# Nanobody substitutions against a LuxR-related regulator

The target, a LuxR C-terminal-related transcriptional regulator from Actinomycetes (possibly one domain of it): MLDALLSNIRKPPSALLDNLSAQDLQLWTLLATGMETGDIAHRMLVSERTAKRMVAALLHKLGVSNRIAAAALAGRYRLLDDVAEPGRIS

The starting nanobody: EVQLVESGGGLVQPGGSLRLSCAASDYISSNYVMGWYRQAPGKGREFVAAIRSSGSTDYADSVKGRFTISRDNSKNTVYLQMNSLRAEDTAVYYCAAVDDDDDAPAYWGQGTQVTVSS

Structure prediction before any mutation:
């Protein structure tokens, strides 16, 4: 239990990072800014329906239930990136 | 149709406090999550805090323990109490109402400047 807590605080899980594509990371960054799906669709050159599916798939990969939780998680991940370099994705 | 109006920004010393308010001009569905984002000069906009109609909250790690979001359900108003302010908190703070299910458009305020400077 303590090891899991320390791991959760200090660096992101390896398996999570391994499952994220470059497109997933781009999408996650846009969500963290609060960008709505229509603007995401325009930015990523996909339909709104496709953007909604991509968001849903990303939320599933991140293990969160909604886009606000994903945005909050991005802040934590960014803090962990400041101290961990190998496997850096963003 | 719905407008979000922020207030309460200003200049404050490090360690000081400010309270931001965001009032909606009209009814906002309970499916909307209300909250705050901020944008510092030369940086991307980032999430700060959010509160659901249920009272459930989320915070960015950088503000946990210093910022508190709350809401007055009777007034469609949310508040951000900012304590122990730091220079890195300097930003334009935007109120937002975001549909949790992503079925309706988001609403954004015009922003209020918070400057933390000695």

The target site is largely helical. It offers nonpolar side chains (Ile68, Ala69, Ala71, Ala72), polar loop residues (Ser65, Asn66) and charges (Glu36, Lys52, Arg67, Arg76, Arg78).

All structures and binding changes here are computed, not measured. Numbering is sequential along each chain, with no antibody scheme, and residues are the binder's unless marked as the target's. Each variant is built on and compared with the template, the best design so far. The first template is the starting nanobody, which has no reliably predicted position on the target.

## D102S, D103Q, P105N, A106K

Say we put these substitutions into CDR3: gain, loss or no real change in binding? A predicted loss. The loop sheds negative charge and a rigid proline, but neither design docks reliably, so contacts offer no explanation.

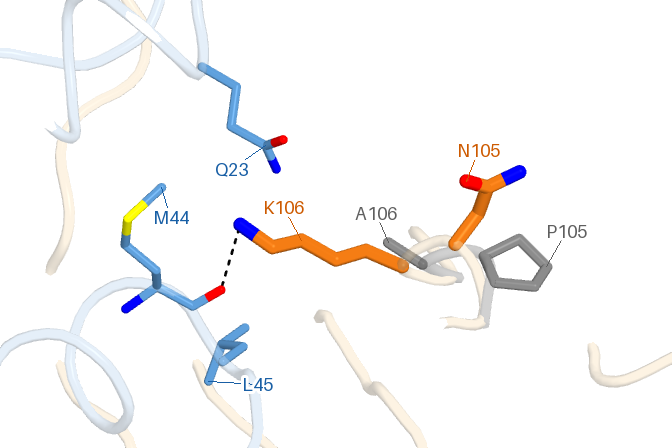
A106K and P105N, with old side chains gray, new ones orange, and target Gln23, Met44 and Leu45 blue. These views use one predicted model apiece and draw its polar contacts as dashes; some don't hold up in repeat predictions, and the text doesn't count them.

## D99S, D100R, D103N, A106P

Does this CDR3 set help or harm binding? It harms, by prediction. The loop again becomes less acidic, and its placement stays uncertain.

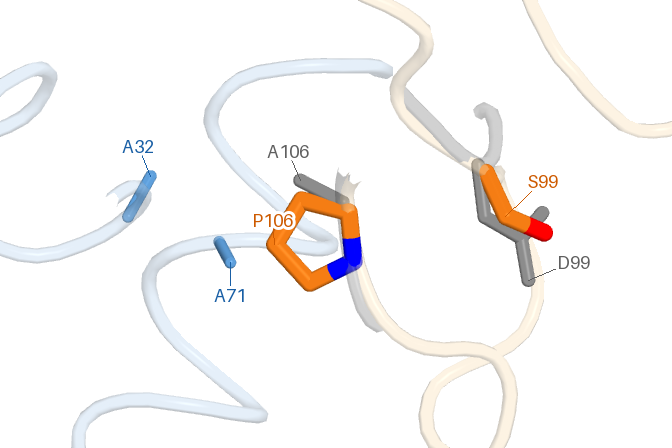
A106P and D99S with target Ala32 and Ala71.

## A106P

Is binding enhanced by A106P alone? No, predicted binding is diminished. Proline restricts the CDR3 backbone, but no dependable interface emerges.

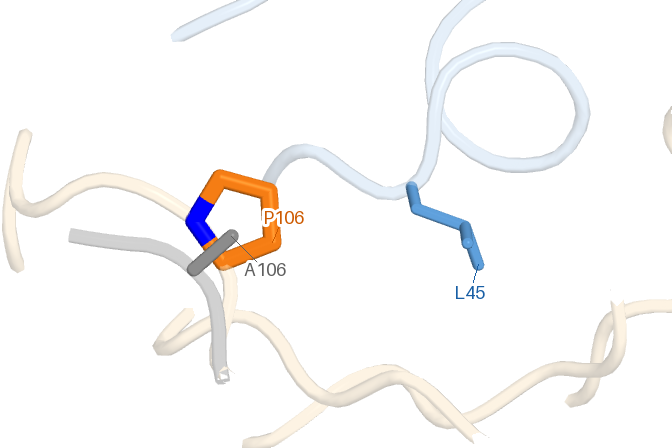
A106P with target Leu45.

## R52K

Would R52K mature affinity? No, it erodes predicted affinity. This CDR2 swap keeps the positive charge, and the binder remains unplaced.

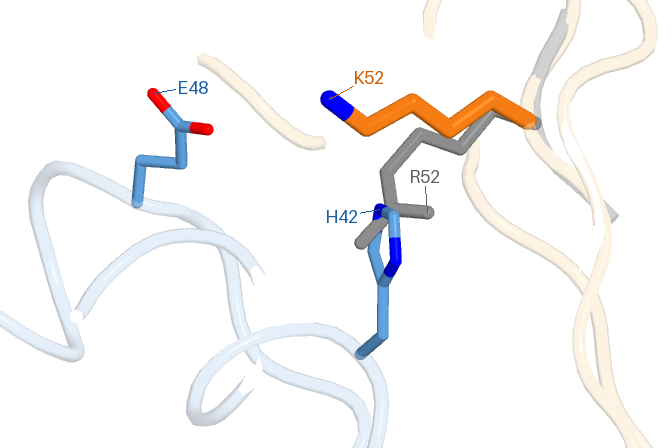
R52K with target His42 and Glu48.

## V98H

Would adopting V98H improve our binder? No, it is a predicted setback. A polar ring replaces a small hydrophobic side chain in CDR3, with no trustworthy contacts to interpret.

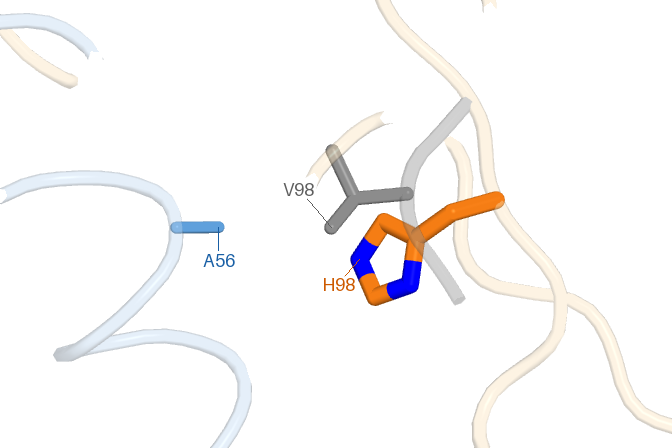
V98H with target Ala56.

## A104D

Should we expect A104D to bind less well than the template? No, better binding is expected. The binder now takes a defined position. In CDR3, Asp104 rests against target Glu36, hydrogen-bonds to the side chain and backbone of target Thr37, and forms a salt bridge with target Arg67. Alanine's methyl group cannot make these polar interactions, so the carboxylate probably anchors the loop. This variant becomes the template.

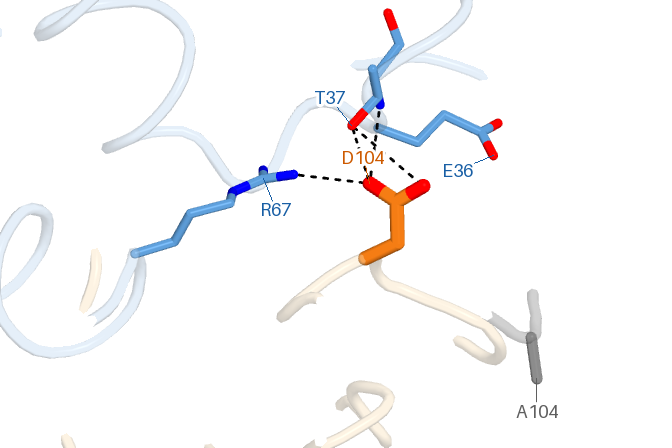
A104D with target Glu36, Thr37 and Arg67.

## R52Y, Y59H

Say we introduce this CDR2 pair: gain, loss or little change? A large predicted loss. In the template, Arg52 hydrogen-bonds to target Asn66 and Tyr59 grazes target Ala72. The variant no longer docks convincingly, and neither substitution can be blamed separately.

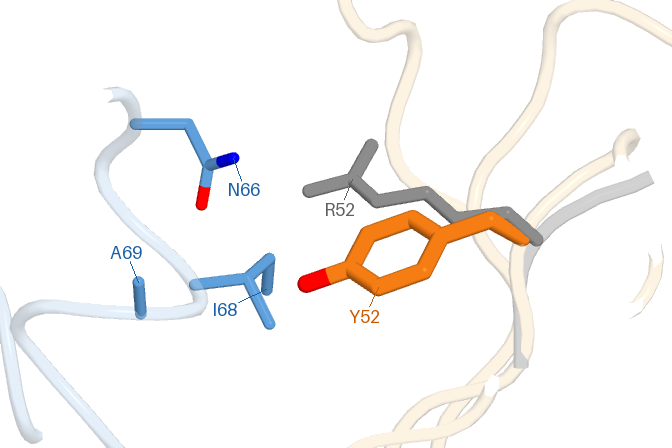
R52Y with target Asn66, Ile68 and Ala69.

## D102S, A106P

Does this CDR3 pair help or harm? It greatly harms predicted binding. Asp102 only brushes target Arg67 in the template and Ala106 has no lasting contact, so their contacts do little to explain why the placement becomes uncertain.

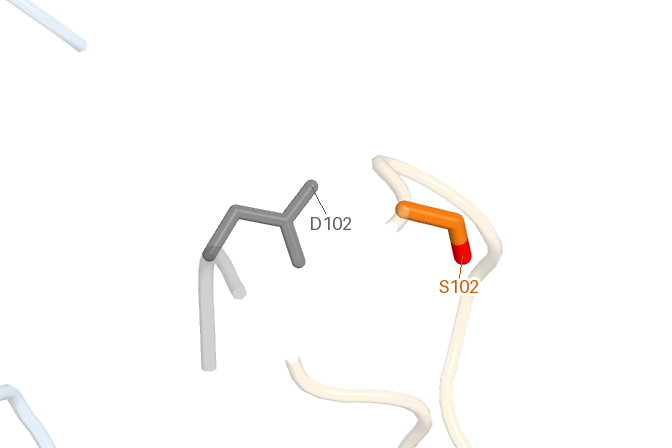
D102S, with no target residue near enough to draw.

## R52Y, A106P

Is binding enhanced by combining R52Y with A106P? Yes, predicted binding is greatly enhanced. Position 52 trades its hydrogen bond to target Asn66 for aromatic packing against target Ala69. Pro106 lies against target Glu36 and Arg67, where alanine had no steady partner.

The binder also shifts. Tyr37 meets target Ala71, Asp58 meets target Ala72, and Asp61 bonds backbone to backbone with target Gly75 while giving up its salt bridge to target Arg76. Phe47 leaves target Ile68.

Both substitutions appear in earlier losses, so their value seems to depend on the surrounding sequence. The pair is carried forward.

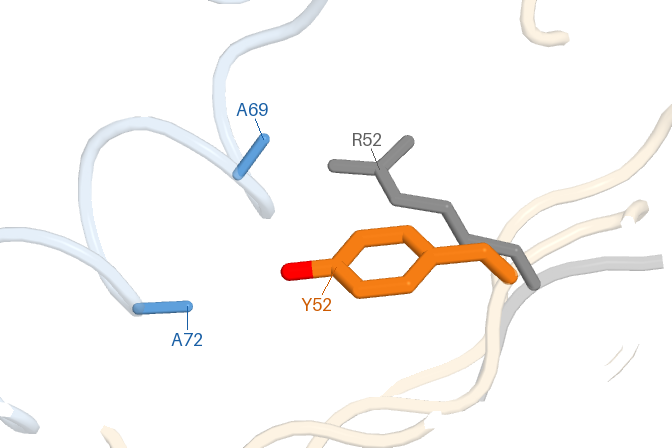
R52Y with target Ala69 and Ala72.

## Y59H, D99T, D102S, D103I

Would this set mature affinity? Yes, predicted affinity rises. His59 grazes target Arg76, as tyrosine did. Where the aspartates had no steady contact, Thr99 brushes target Asn66 and Ser102 bonds backbone to backbone with target Ser65. Ile103 gives up aspartate's salt bridge to target Arg67, keeps its backbone hydrogen bond to that residue, and packs against target Lys52 and Ala56.

Nearby, Asp104 loses its bonds to target Thr37 and exchanges packing on target Arg67 for a backbone hydrogen bond. Pro105 settles against target Arg67, and Pro106 against target Ile68. The loop may fit better overall, though no single substitution can take the credit. All four enter the template.

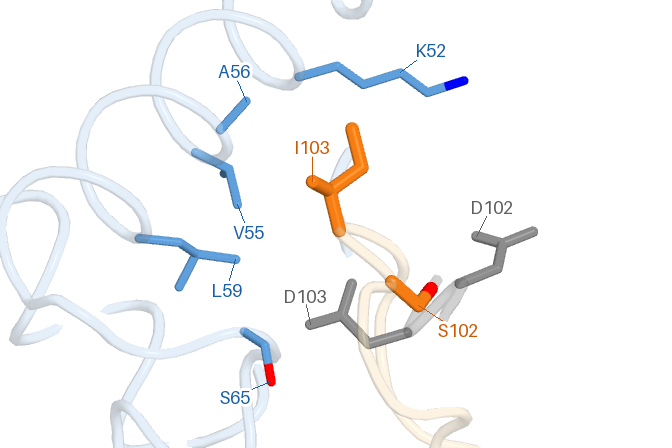
D103I and D102S with target Lys52, Ala56 and Ser65.

## G35Q, Y52S, D104N, P105V

Say we make these substitutions across the CDRs: gain, loss or neither? A large predicted loss. In the template, Gly35 skims target Ile68, Tyr52 covers target Ala69, Asp104 bonds to target Arg67, and Pro105 leans on target Glu36 and Arg67. The variant has no reliable placement; lost packing or crowding at position 35 could contribute.

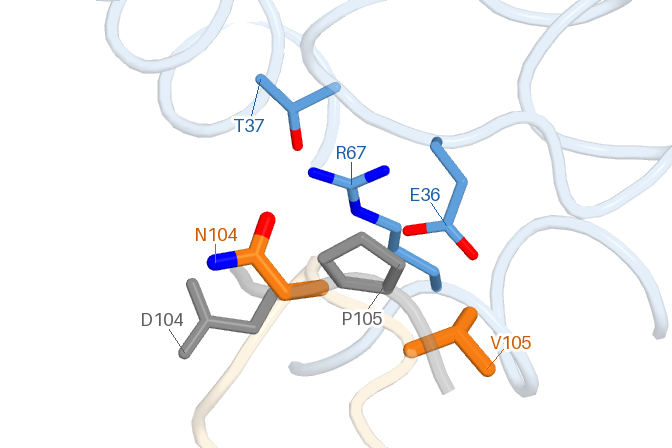
D104N and P105V with target Glu36, Thr37 and Arg67.

## A97S, D100S, S102G, P106A

Do these CDR3 substitutions help or harm? They do considerable harm to predicted binding. Ser97 grazes target Ile68 as alanine did, but Ser100 loses aspartate's hydrogen bonds to target Ser65 and Asn66. Gly102 loses the backbone bond to target Ser65, and Ala106 leaves target Ile68.

Arg45 and Asp104 also lose hydrogen bonds, and new packing by Arg45 and Val98 apparently cannot compensate. Adding glycine and removing proline may loosen the loop.

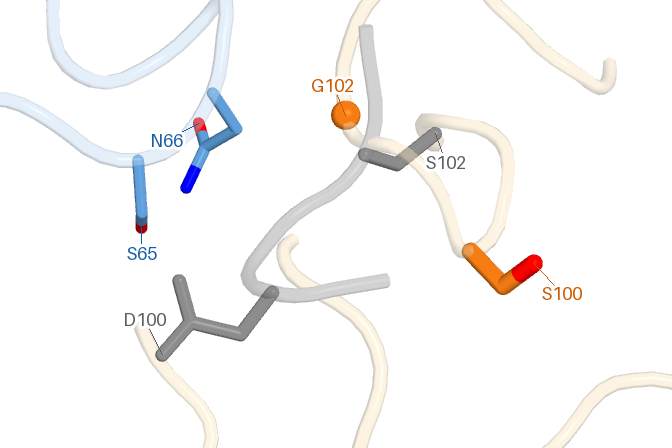
S102G and D100S with target Ser65 and Asn66.

## Y52L, D101F

Is binding enhanced by this hydrophobic pair? No, predicted binding is sharply diminished. In the template, Tyr52 contacts target Ala69 and Asp101 bonds backbone to backbone with target Ser65. The variant docks differently, with Leu52 just reaching target Val46 and Phe101 against target Ala22, seemingly a poor exchange.

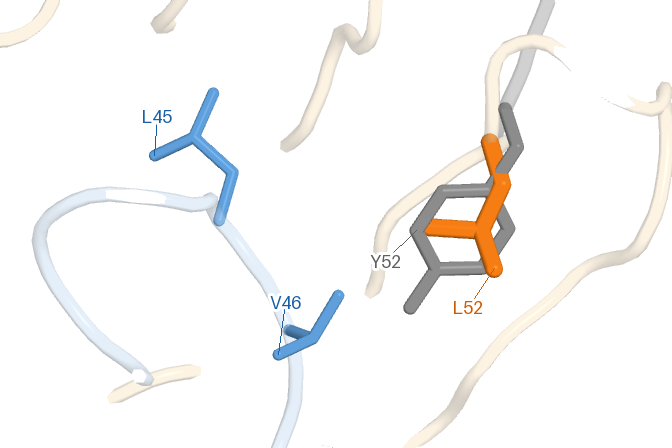
Y52L with target Leu45 and Val46.

## I103D

Would I103D mature affinity? No, predicted affinity stays about flat. Aspartate loses the packing against target Lys52 but keeps contact with target Ala56 and the backbone bond to target Arg67. The backbone may therefore matter more here than the side chain. The template keeps Ile103.

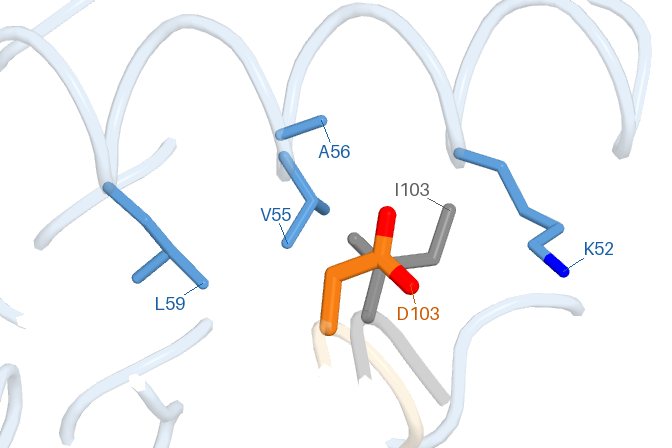
I103D with target Lys52, Val55, Ala56 and Leu59.

## M34N, D104S

Would adopting this pair improve our binder? No, it is a major predicted setback. Position 34 in CDR1 skims target Ile68 either way. Ser104 loses the backbone bond to target Arg67, as does Ile103, which also leaves target Lys52 and Ala56. Ser102 and Pro106 gain some packing. Asp104 may help shape the loop, but replacing the normally buried Met34 could also be responsible.

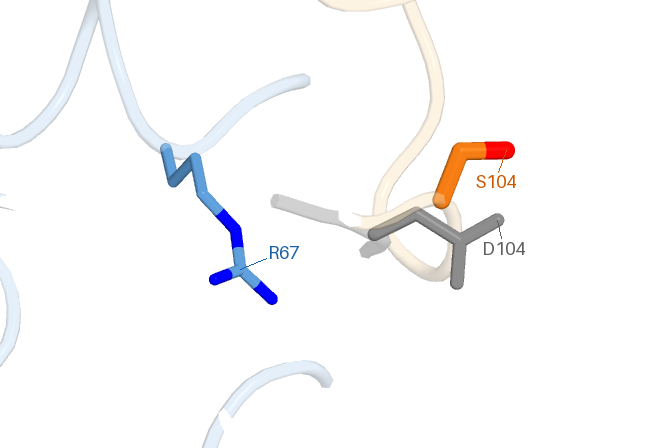
D104S with target Arg67.

## V98A

Should we expect V98A to bind less well than the template? Yes, much weaker binding is expected. Valine fits against target Asn66 and Ile68, while alanine reaches only the latter. Asp100 loses its bonds to target Ser65 and Asn66, and Asp104 its bond to target Arg67, although Ile103 gains contact with target Leu59. Valine's branched bulk probably braces the loop so that its neighbours can hydrogen-bond.

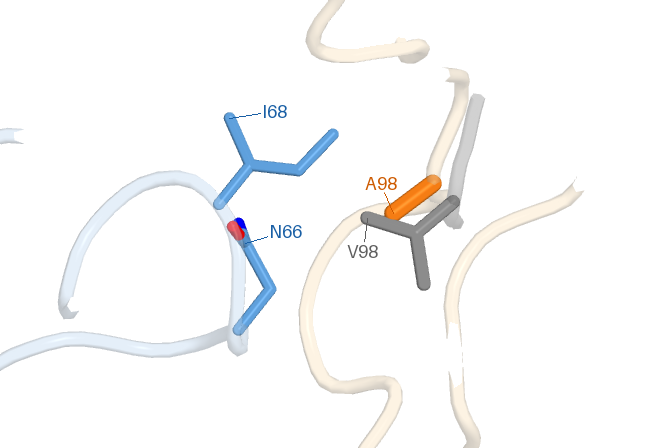
V98A with target Asn66 and Ile68.

## V33F, D100G

Say we introduce this pair: gain, loss or no real change? A large predicted loss. In the template, Val33 of CDR1 sits against target Ile68, and Asp100 bonds to target Ser65 and Asn66. The variant cannot be placed with confidence. Phenylalanine may be too bulky, and glycine removes a hydrogen-bonding side chain.

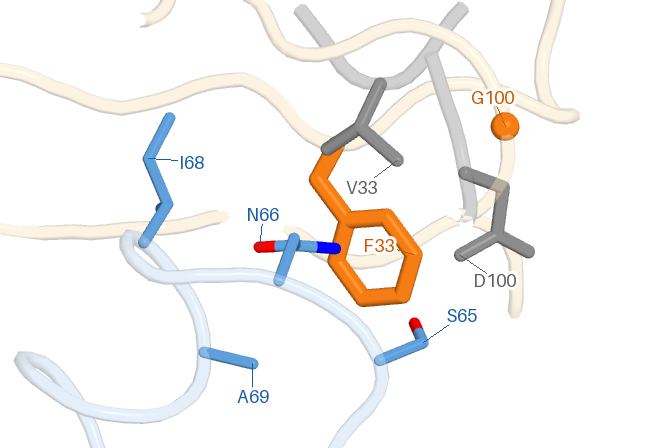
V33F and D100G with target Ser65, Asn66, Ile68 and Ala69.

## V33A, Y52Q, A96N, D104A

Does this set help or harm? It severely harms predicted binding. The substitutions alter Val33 and Ala96 beside target Ile68, Tyr52 on target Ala69, and Asp104 at target Arg67. No dependable docking remains, perhaps because several supports change at once.

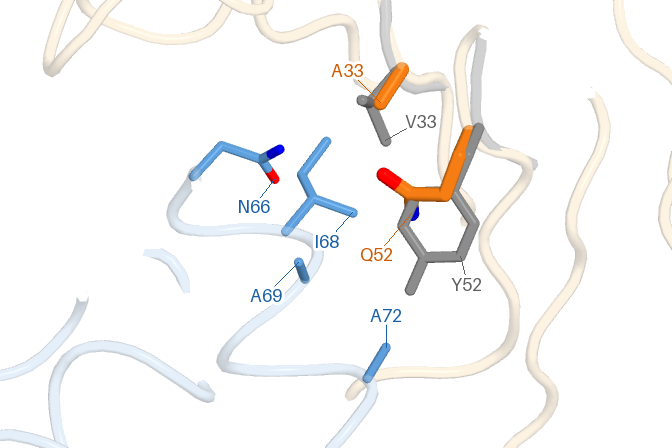
Y52Q and V33A with target Asn66, Ile68, Ala69 and Ala72.

## R52Y, Y59H, D99T, D102S, D103I, A104D, A106P

The best design carries these substitutions. It is predicted to bind far better than the start, with moderate confidence in its modelled interface.

Its sequence: EVQLVESGGGLVQPGGSLRLSCAASDYISSNYVMGWYRQAPGKGREFVAAIYSSGSTDHADSVKGRFTISRDNSKNTVYLQMNSLRAEDTAVYYCAAVTDDSIDPPYWGQGTQVTVSS

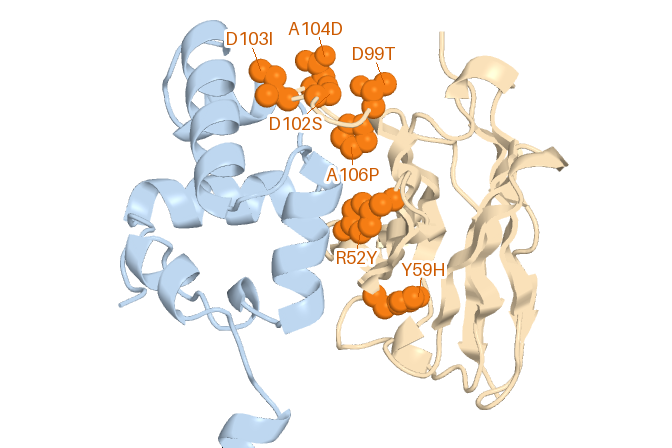
The final complex, with the target pale blue, the binder pale orange and substituted side chains as orange spheres.

## What this target wants

The predictions favor nonpolar cover for the helix around target Ile68: Val33, Val98 and Pro106 against that residue, Tyr52 on target Ala69, and framework Tyr37 and Phe47 around target Ala71. The case for branched bulk is clearest at position 98.

They also favor a CDR3 that hydrogen-bonds along target Ser65 to Arg67, through Asp100 and the backbone of positions 101 to 104, with Pro105 packed alongside. Aspartate is favored at 104, although its original side-chain bonds do not persist. Position 103 accepts isoleucine or aspartate.

At the edges, Asp58 and Asp61 pair with target Arg76 and Arg78 respectively, and Arg45 bonds to the backbone of target Thr33 and Gly34.

The predictions argue against shrinking Val98. They also discourage replacing Val33, Tyr52, Asp100 or Asp104, though those warnings come from variants with several substitutions.